The target was the probable nicotinate-nucleotide adenylyltransferase from Thermodesulfobacteriaceae.

Target sequence: MDKSELKKFGILGGTFDPPHLAHLRIAEEVRENWELDKVFFIPAGIPPHKKEGSFSSFEDRLQMVKLAIEGNPYFEVLDIERVIIPSYTLKTLQRLKEIYPESEKYLIIGWDSFCEFETWWNYEEFLDYTNIIVVPRGIKDWDSALGYFHNKIRELWKDNDKALKKVFFGKTTLFDISSTLIRKLVSQKRSIRYLVPEKVYWYIKEKGLYR

Starting binder sequence: MSLEEALEEAAEIKEKDLRTAEDFKIVKRIFRELSDEELAEAFELYAREYRETDDPREARFFRRFMRAIFQVWVKRHGEPFPDVKEEYEEIFAE

In silico complex, binder last:
Amino acid sequence: MDKSELKKFGILGGTFDPPHLAHLRIAEEVRENWELDKVFFIPAGIPPHKKEGSFSSFEDRLQMVKLAIEGNPYFEVLDIERVIIPSYTLKTLQRLKEIYPESEKYLIIGWDSFCEFETWWNYEEFLDYTNIIVVPRGIKDWDSALGYFHNKIRELWKDNDKALKKVFFGKTTLFDISSTLIRKLVSQKRSIRYLVPEKVYWYIKEKGLYR
Amino acid sequence: MSLEEALEEAAEIKEKDLRTAEDFKIVKRIFRELSDEELAEAFELYAREYRETDDPREARFFRRFMRAIFQVWVKRHGEPFPDVKEEYEEIFAE
């Protein structure tokens, strides 16, 4: 029932190692600006044999996302990338089409990912499954970025008219926060308060993650 | 095409900073000429270079080359490298 009533939803993939306030701000602004019914956070499946103590398990990342989005009725975490193989976003989109065949889907990706989108598995087929919202990060010159954005769309998809209607430049509030910065600060015994939600902060401390 | 020639051609693409979608198709074409053993060898070379470089631009190209090799392998065999699947899957997280 609620699957058939979900008309528009966002898809925010990532490692979420850990999730942080920039993830949440982007998701909320995209939800609001595109009038989405939901934003699904989809933690990537990463091999379990990581040797560094600076990375967390899939179960920890899944739990941290649950804690990070708690209390927001528009956010939900999906654990559909748990399988340990290279994460092909297109396969995730195909599964979501099976589950939500009638919904408009909006894949949310960062600027760096967009600039390298040709390296994604079967990238040309993405627009058959989803719209794409490209959120700026690290942009210094907006006019040049917008020009590059349009040229990249034409480069990636031969049906330019379709692509220009399905790929959006999603200007959002930019927080200069990354999971890499957070992991580095923890390893240096420095505070990460106000870079992550409070419940995620306590989870990291209690579990001893990233030390 | 030999492994050495493929590595030289890929190095030219990196040196010229060629990063378009068309350039990526060229990279895949280069590696498509290699045997399975040569693909695995090239992948391990780039994985080492990726871990060793401090230059973000070089790291980006080494990651692009590993992704290209991986996609060539998957297209050829329908499955990831057995060993790569276990060690380097996070490099391919999208």
């Amino acid at each position: 029932m609620d699957k058939s009533e979900l008309k528009k939803f966002g898809i925010l993939g990532g490692t979420f190692d850990p999730p942080h306030l920039a993830h949440l701000r982007i998701a909320e602004e995209v939800r609001e600006n595109w009038e989405l019914d939901k934003v699904f956070f989809i933690p990537a499946g990463i091999p379990p044999h990581k040797k560094e103590g600076s990375f967390s398990s899939f179960e920890d990342r899944l739990q941290m996302v649950k804690l990070a989005i708690e209390g927001n009725p528009y956010f939900e975490v999906l654990d559909i990338e748990r399988v340990i193989i290279p994460s092909y976003t297109l396969k995730t989109l195909q599964r979501l089409k099976e589950i939500y065949p009638e919904s408009e889907k909006y894949l949310i990706i960062g600027w760096d990912s967009f600039c390298e989108f040709e390296t994604w598995w079967n990238y040309e087929e993405f627009l058959d499954y989803t719209n794409i919202i490209v959120v700026p990060r690290g942009i210094k010159d907006w006019d040049s970025a917008l020009g590059y954005f349009h040229n990249k769309i034409r480069e990636l998809w031969k049906d330019n008219d379709k692509a220009l209607k399905k790929v959006f430049f999603g200007k959002t509030t930019l927080f200069d926060i990354s999971s890499t910065l957070i992991r580095k600060l923890v390893s240096q015994k420095r505070s990460i308060r106000y870079l992550v939600p409070e419940k995620v902060y306590w989870y990291i401390k209690e579990k001893g993650l990233y030390r | 095409m030999s492994l050495e020639e493929a590595l030289e051609e890929a190095a030219e693409i990196k040196e010229k900073d060629l990063r378009t979608a068309e350039d990526f198709k060229i990279v895949k074409r280069i590696f498509r000429e290699l045997s399975d053993e040569e693909l695995a060898e090239a992948f391990e070379l780039y994985a080492r270079e990726y871990r060793e470089t401090d230059d973000p631009r070089e790291a980006r190209f080494f990651r692009r080359f590993m992704r290209a090799i991986f996609q060539v392998w998957v297209k050829r065999h329908g499955e990831p490298f057995p060993d790569v699947k276990e060690e380097y899957e996070e490099i391919f997280a999208e």

All structures described here were computational models, and the binding outcomes were predicted from them rather than measured.

## Variant 1: F24L+E94A

In the starting binder, the first baseline, F24 of helix 2 rested against target E118 and T119. The binder's last residue, E94, lay against target W120 and hydrogen-bonded to T89 and the W121 backbone. Predicted affinity after F24L+E94A was greatly reduced, and the baseline was kept.

The variant could not be placed reliably on the target. Losing an aromatic ring or a hydrogen-bonding carboxylate could each have been costly, but the two effects could not be separated.

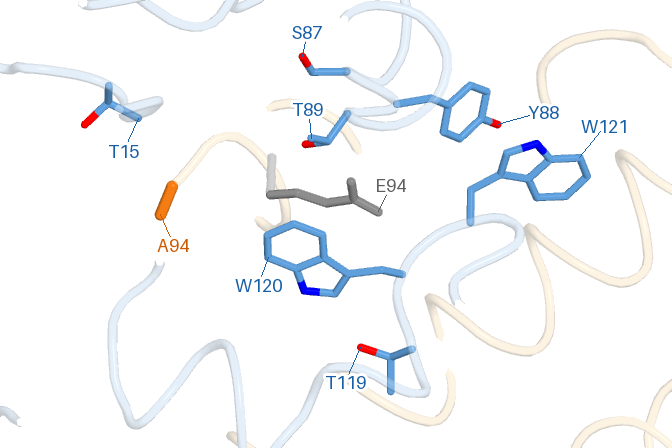
E94A is shown with the variant laid onto the baseline pose near target T89, W120 and W121, with the old side chain gray, the new one orange and target residues blue. Only one of the repeated predictions is pictured each time, with dashes for its possible hydrogen bonds; only those that persist from model to model count as bonds in the text.

## Variant 2: F24Q

This mutation put a polar amide in place of the binder ring that covered target E118 and T119. F24Q sharply weakened the predicted interaction and was discarded.

Q24 still reached both residues, but binder R67 lost its hydrogen bond to target T119, and binder V74 left target W121. New contacts elsewhere, including a salt bridge from binder E90 to target R183, did not compensate. A broad, rigid ring probably covered the nonpolar parts of E118 and T119 better than flexible glutamine could.

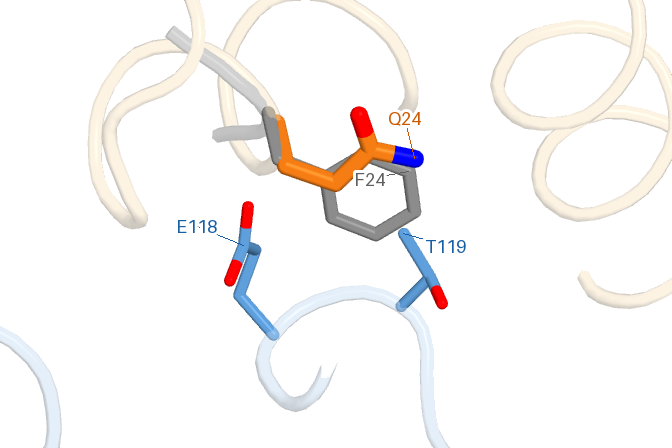
F24Q is shown beside target E118 and T119.

## Variant 3: R60K+R64Y

Both arginines sat on binder helix 4. R60 formed a salt bridge with target E116, while R64 bridged to E116 and E118 and leaned on T119. The prediction for R60K+R64Y was strongly detrimental, so the baseline stood.

K60 only grazed target E116, and Y64 retained just the contact with T119. The salt bridges were gone, as were the bonds from binder E94 to target T89. This acidic patch probably favored the reach and positive charge of arginine, although neither mutation was tested alone.

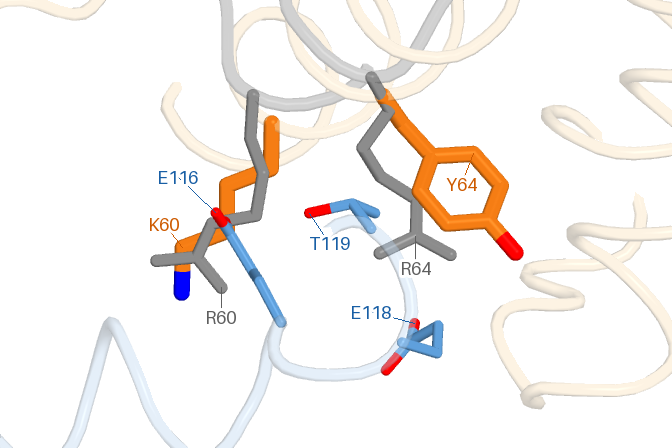
R60K and R64Y are shown facing target E116, E118 and T119.

## Variant 4: A21G+K85Y

Binder A21, on helix 2, nestled against target E118 and E155 and hydrogen-bonded to E155 through its backbone. Binder K85, in a loop, had no lasting target contact. A21G+K85Y made the binder less sticky toward the target in the model and was dropped.

G21 kept the backbone bond but lost the packing, while Y85 gained contacts with target P47, I85 and P86. Glycine lacks alanine's methyl group and tends to destabilize helices, which may have outweighed that gain, though the tyrosine could also have been at fault.

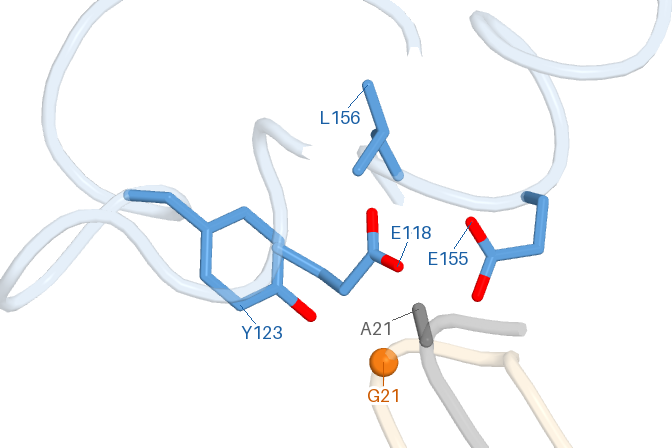
A21G is shown among target E118, Y123, E155 and L156.

## Variant 5: E89Q

E89, in the binder's C-terminal loop, lay against target P47 and I85. Following E89Q, predicted binding was essentially unaltered, and the baseline was retained.

Q89 touched target I46 and P47. Glutamine resembles glutamate in size, and these nonpolar neighbors offered no partner for a charge, which probably explained the tolerance.

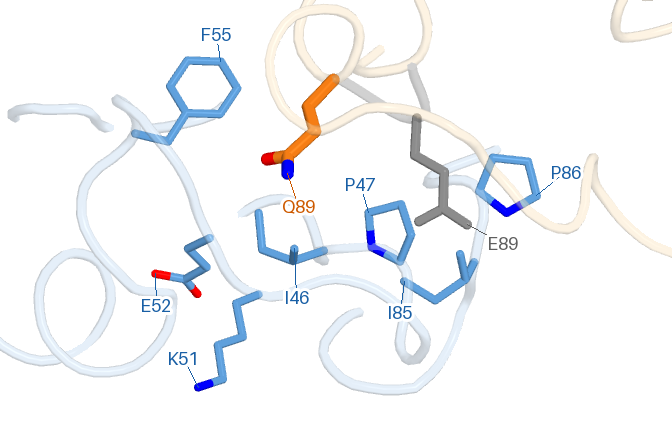
E89Q is shown near target I46, P47 and I85.

## Variant 6: A21D+F24L

Both mutations fell on binder helix 2, where A21 touched target E118 and E155, and F24 touched E118 and T119. Computed affinity after A21D+F24L fell steeply, and neither mutation was kept.

No dependable binding arrangement emerged. Aspartate would have brought a negative charge close to the target's glutamates, making repulsion plausible. However, F24L had also been present in variant 1, which fared similarly, so the loss of the ring might have been enough.

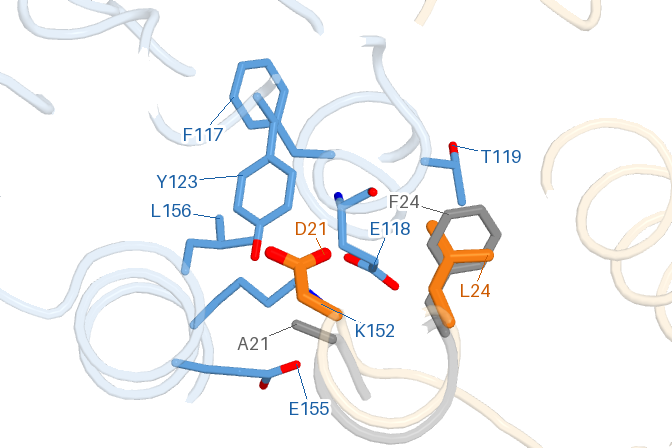
A21D and F24L are shown with the variant laid onto the baseline pose near target E118, T119 and E155.

## Variant 7: R19K+T20H

In the loop before binder helix 2, R19 brushed target E118 and K152, and T20 rested on E155. R19K+T20H greatly weakened the modeled interaction, leaving the baseline in place.

The position of the binder was again uncertain. Lysine preserved the charge at a marginal contact, so the bulkier histidine seemed the likelier cause, but that was not tested separately.

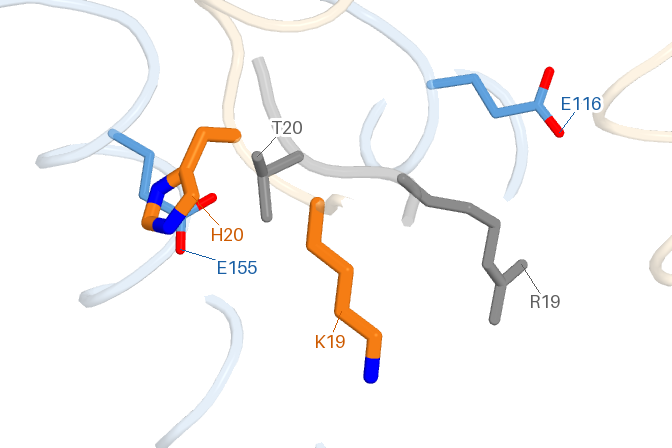
R19K and T20H are shown with target E116 and E155.

## Variant 8: K75D+E94G

K75, on binder helix 4, made only glancing contact with target W121. Binder E94 touched target W120 and hydrogen-bonded to T89 and the W121 backbone. The predicted effect of K75D+E94G was beneficial, and this variant became the baseline.

D75 hydrogen-bonded to target W121, and G94 made a backbone-to-backbone bond with target S87. Binder R67 gained a bond to the target T119 backbone, while binder T20 and V74 lost contact with target E155 and W121, respectively. Aspartate can accept a hydrogen bond from tryptophan's ring NH, and glycine may have let the tail settle differently. Either or both could have helped.

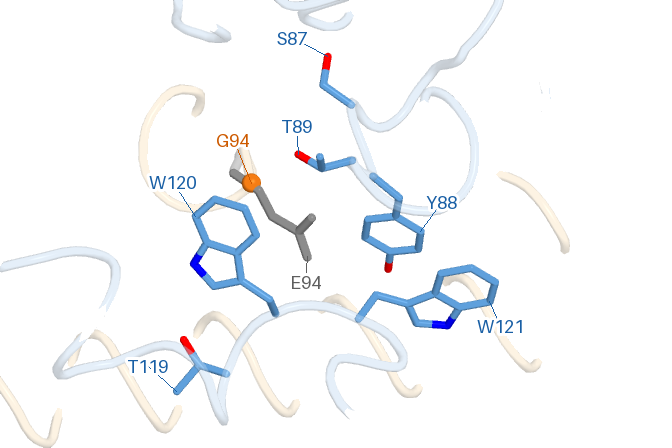
E94G is shown near target S87, T89, W120 and W121.

## Variant 9: E90M+G94E

Binder E90 had no persistent target contact, and binder G94 was bonded to the target S87 backbone. E90M+G94E, which restored the original terminal residue, lowered the binder's predicted grip and was not carried forward.

The binder shifted on the target. M90 found no steady partner, and E94 merely skimmed target T15 and R137 without recovering its original bonds. Target E116 paired with binder R63 and R67 instead of R64. The result was consistent with a preference for glycine at the terminus, but a cost from M90 could not be excluded.

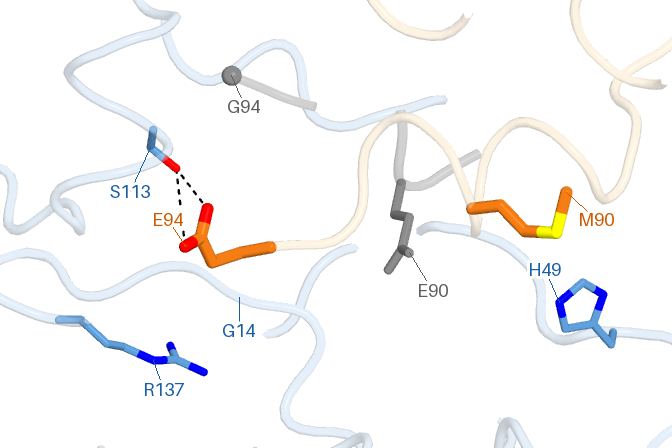
G94E and E90M are shown with the old binder laid onto the new pose, near target G14, H49, S113 and R137.

## Variant 10: V74Y

In the baseline, V74 of binder helix 4 touched target P86 and Y88. Following V74Y, predicted binding was enhanced, and the mutation joined K75D and E94G in the baseline.

Y74 kept both contacts, extended to target K91 and W121, and hydrogen-bonded to K91. As the only mutation, it accounted for the gain. Its large ring probably filled space beside the target's aromatic residues that valine could not reach.

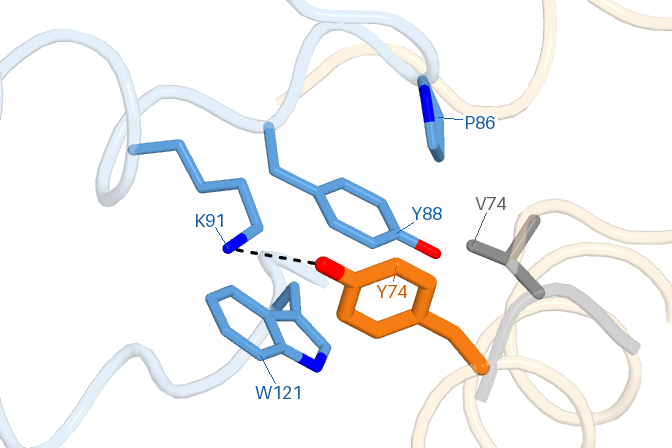
V74Y is shown among target P86, Y88, K91 and W121.

## Variant 11: A93P

A93, next to the binder's C terminus, only lightly touched target S87. Predicted affinity after A93P was about the same, so the baseline did not change.

P93 settled against target W120, and binder F92 against target Y88. Meanwhile, binder G94 lost its backbone bonds to target S87 and W121, and binder R67 lost its bond to the T119 backbone. The added packing and lost hydrogen bonds may have roughly canceled.

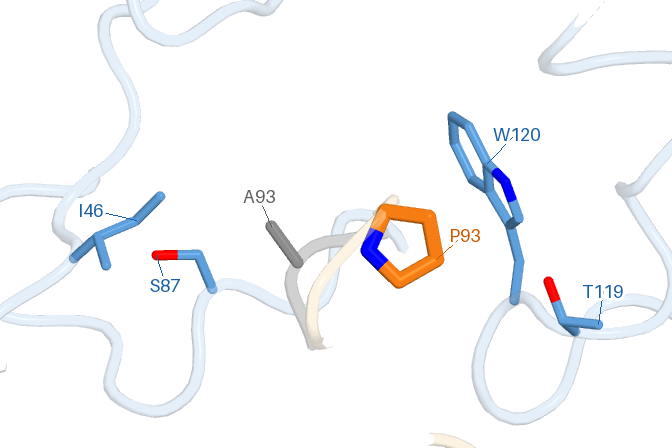
A93P is shown near target S87, T119 and W120.

## Variant 12: R67K

R67, on binder helix 4, lay against target T119 and hydrogen-bonded to both its side chain and its backbone. R67K left the computed interaction largely as it was and was not adopted.

K67 retained only the bond to the target T119 side chain. A long, positively charged hydrogen-bond donor appeared sufficient here, without arginine's additional backbone bond.

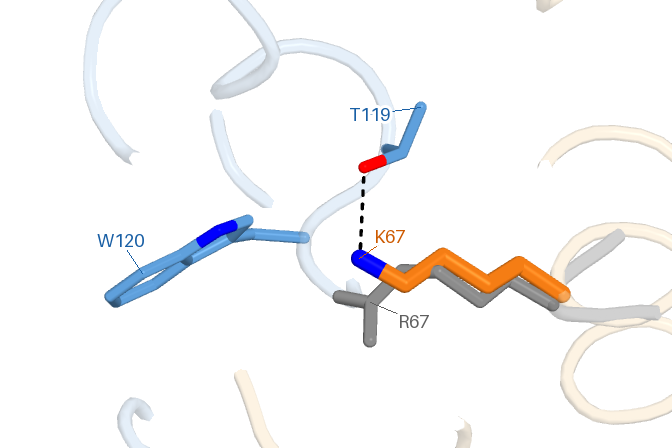
R67K is shown beside target T119 and W120.

## Variant 13: R67Y

The same binder arginine, with its hydrogen bonds to target T119, was next replaced by an aromatic residue. The model judged R67Y detrimental, and arginine stayed.

Y67 pressed against target P86 and T119 but formed no hydrogen bond. The binder shifted, its Y74 and P80 left target P86, and its G94 lost the bond to target S87. Together with the lysine result, this suggested that the site suited a flexible, charged donor better than a rigid ring.

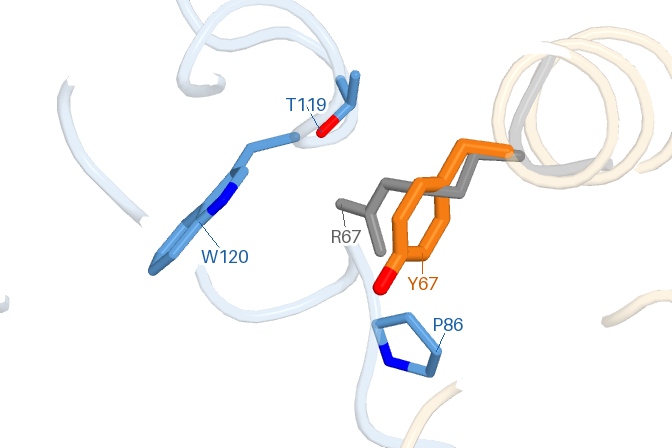
R67Y is shown with target P86, T119 and W120.

## Variant 14: Q71N+A93P

Q71, on binder helix 4, hydrogen-bonded to the target T119 backbone and rested on W121, while binder A93 grazed target S87. Q71N+A93P made the binder stickier toward the target in the prediction, and both mutations entered the baseline.

N71 preserved glutamine's contacts with a shorter side chain, and P93 lay against target T119 and W120. Binder V84 and E86 picked up target P47 and H49, although binder E89 approached the like-charged target D17. Binder Y74 lost its contact with target P86 and its bond to K91, and binder R67 lost its bond to the T119 backbone.

Because A93P alone had been neutral, the gain appeared to require Q71N, either by itself or together with proline. The contacts did not clearly explain why.

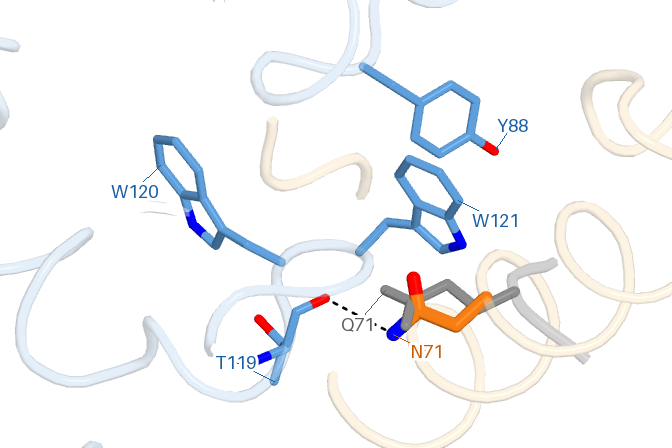
Q71N is shown near target Y88, T119, W120 and W121.

## Variant 15: R19N+R67K

Binder R19 was in marginal contact with target E118 and E155, and binder R67 touched and hydrogen-bonded to target T119. Following R19N+R67K, modeled binding was little altered, and the baseline was kept.

N19 still brushed target E118, and K67 reproduced arginine's contacts. Elsewhere, binder F70 and N71 gained hydrogen bonds to target Y88, while binder P93 left target W120. Position 19 seemed peripheral, and lysine was again tolerated at 67.

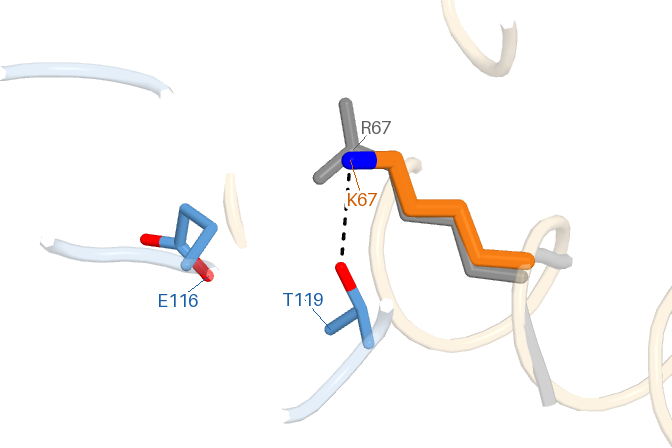
R67K is shown with target E116 and T119.

## Variant 16: E86Q

E86, in the binder's C-terminal loop, rested against target H49. Predicted affinity after E86Q was effectively unchanged, and the mutation was not retained.

Q86 lost that contact and only skimmed target E52. Neither the charge nor the H49 contact of this binder residue appeared to contribute much.

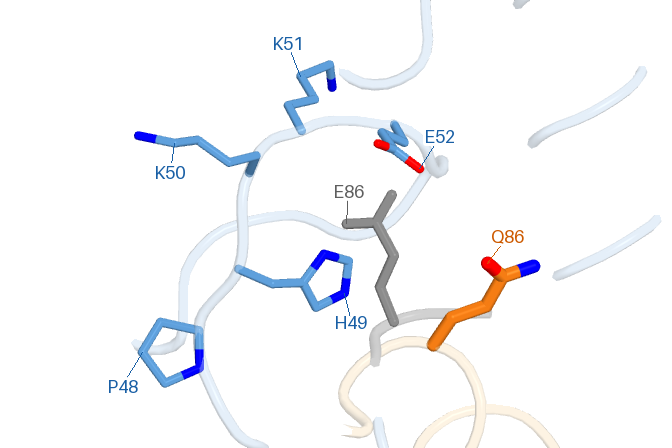
E86Q is shown beside target H49, K50, K51 and E52.

## The final design

The best design was variant 14, which differed from the start by Q71N+V74Y+K75D+A93P+E94G. It was predicted to bind far better than the starting binder, with a confidently modeled interface.

Final binder sequence: MSLEEALEEAAEIKEKDLRTAEDFKIVKRIFRELSDEELAEAFELYAREYRETDDPREARFFRRFMRAIFNVWYDRHGEPFPDVKEEYEEIFPG

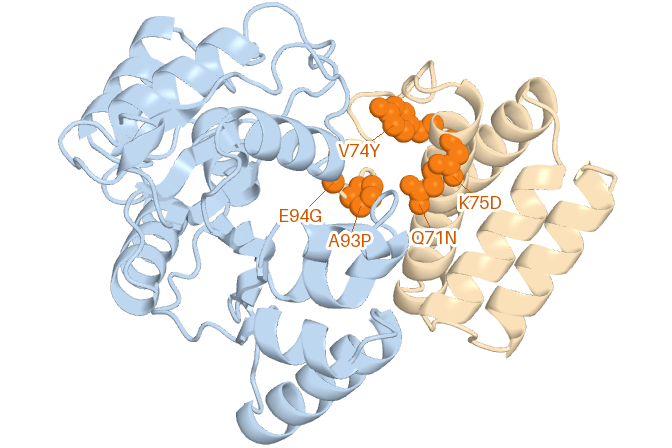
The whole final complex is shown with the target pale blue, the binder pale orange and the side chains that differ from the start as orange spheres.

## What the predictions favored

The interface centered on target E116, E118, T119 and W121. Binder helix 4 met the glutamates with salt bridges from R60 and R64, and the predictions favored keeping that pair. Target T119 was best served by arginine or lysine at binder position 67, with a short amide at 71 bonding to its backbone. Beside target Y88 and W121, the models preferred tyrosine to valine at binder position 74, and the best design added a hydrogen-bond acceptor, D75.

On helix 2, the predictions favored small, nonpolar A21 against target E118 and E155, and aromatic F24 over E118 and T119. In the binder's tail, P93 against target W120 and a terminal glycine belonged to improved variants, though each helped only as part of a pair. Binder positions 86 and 89 accepted glutamate or glutamine, and 19 accepted asparagine.

The clearest mutations to avoid were glutamine at binder position 24 and tyrosine at 67, each predicted to weaken binding on its own. Paired mutations also cautioned against leucine at 24, glycine or an acid at 21, a bulky residue at 20, and loss of the salt bridges to target E116 and E118.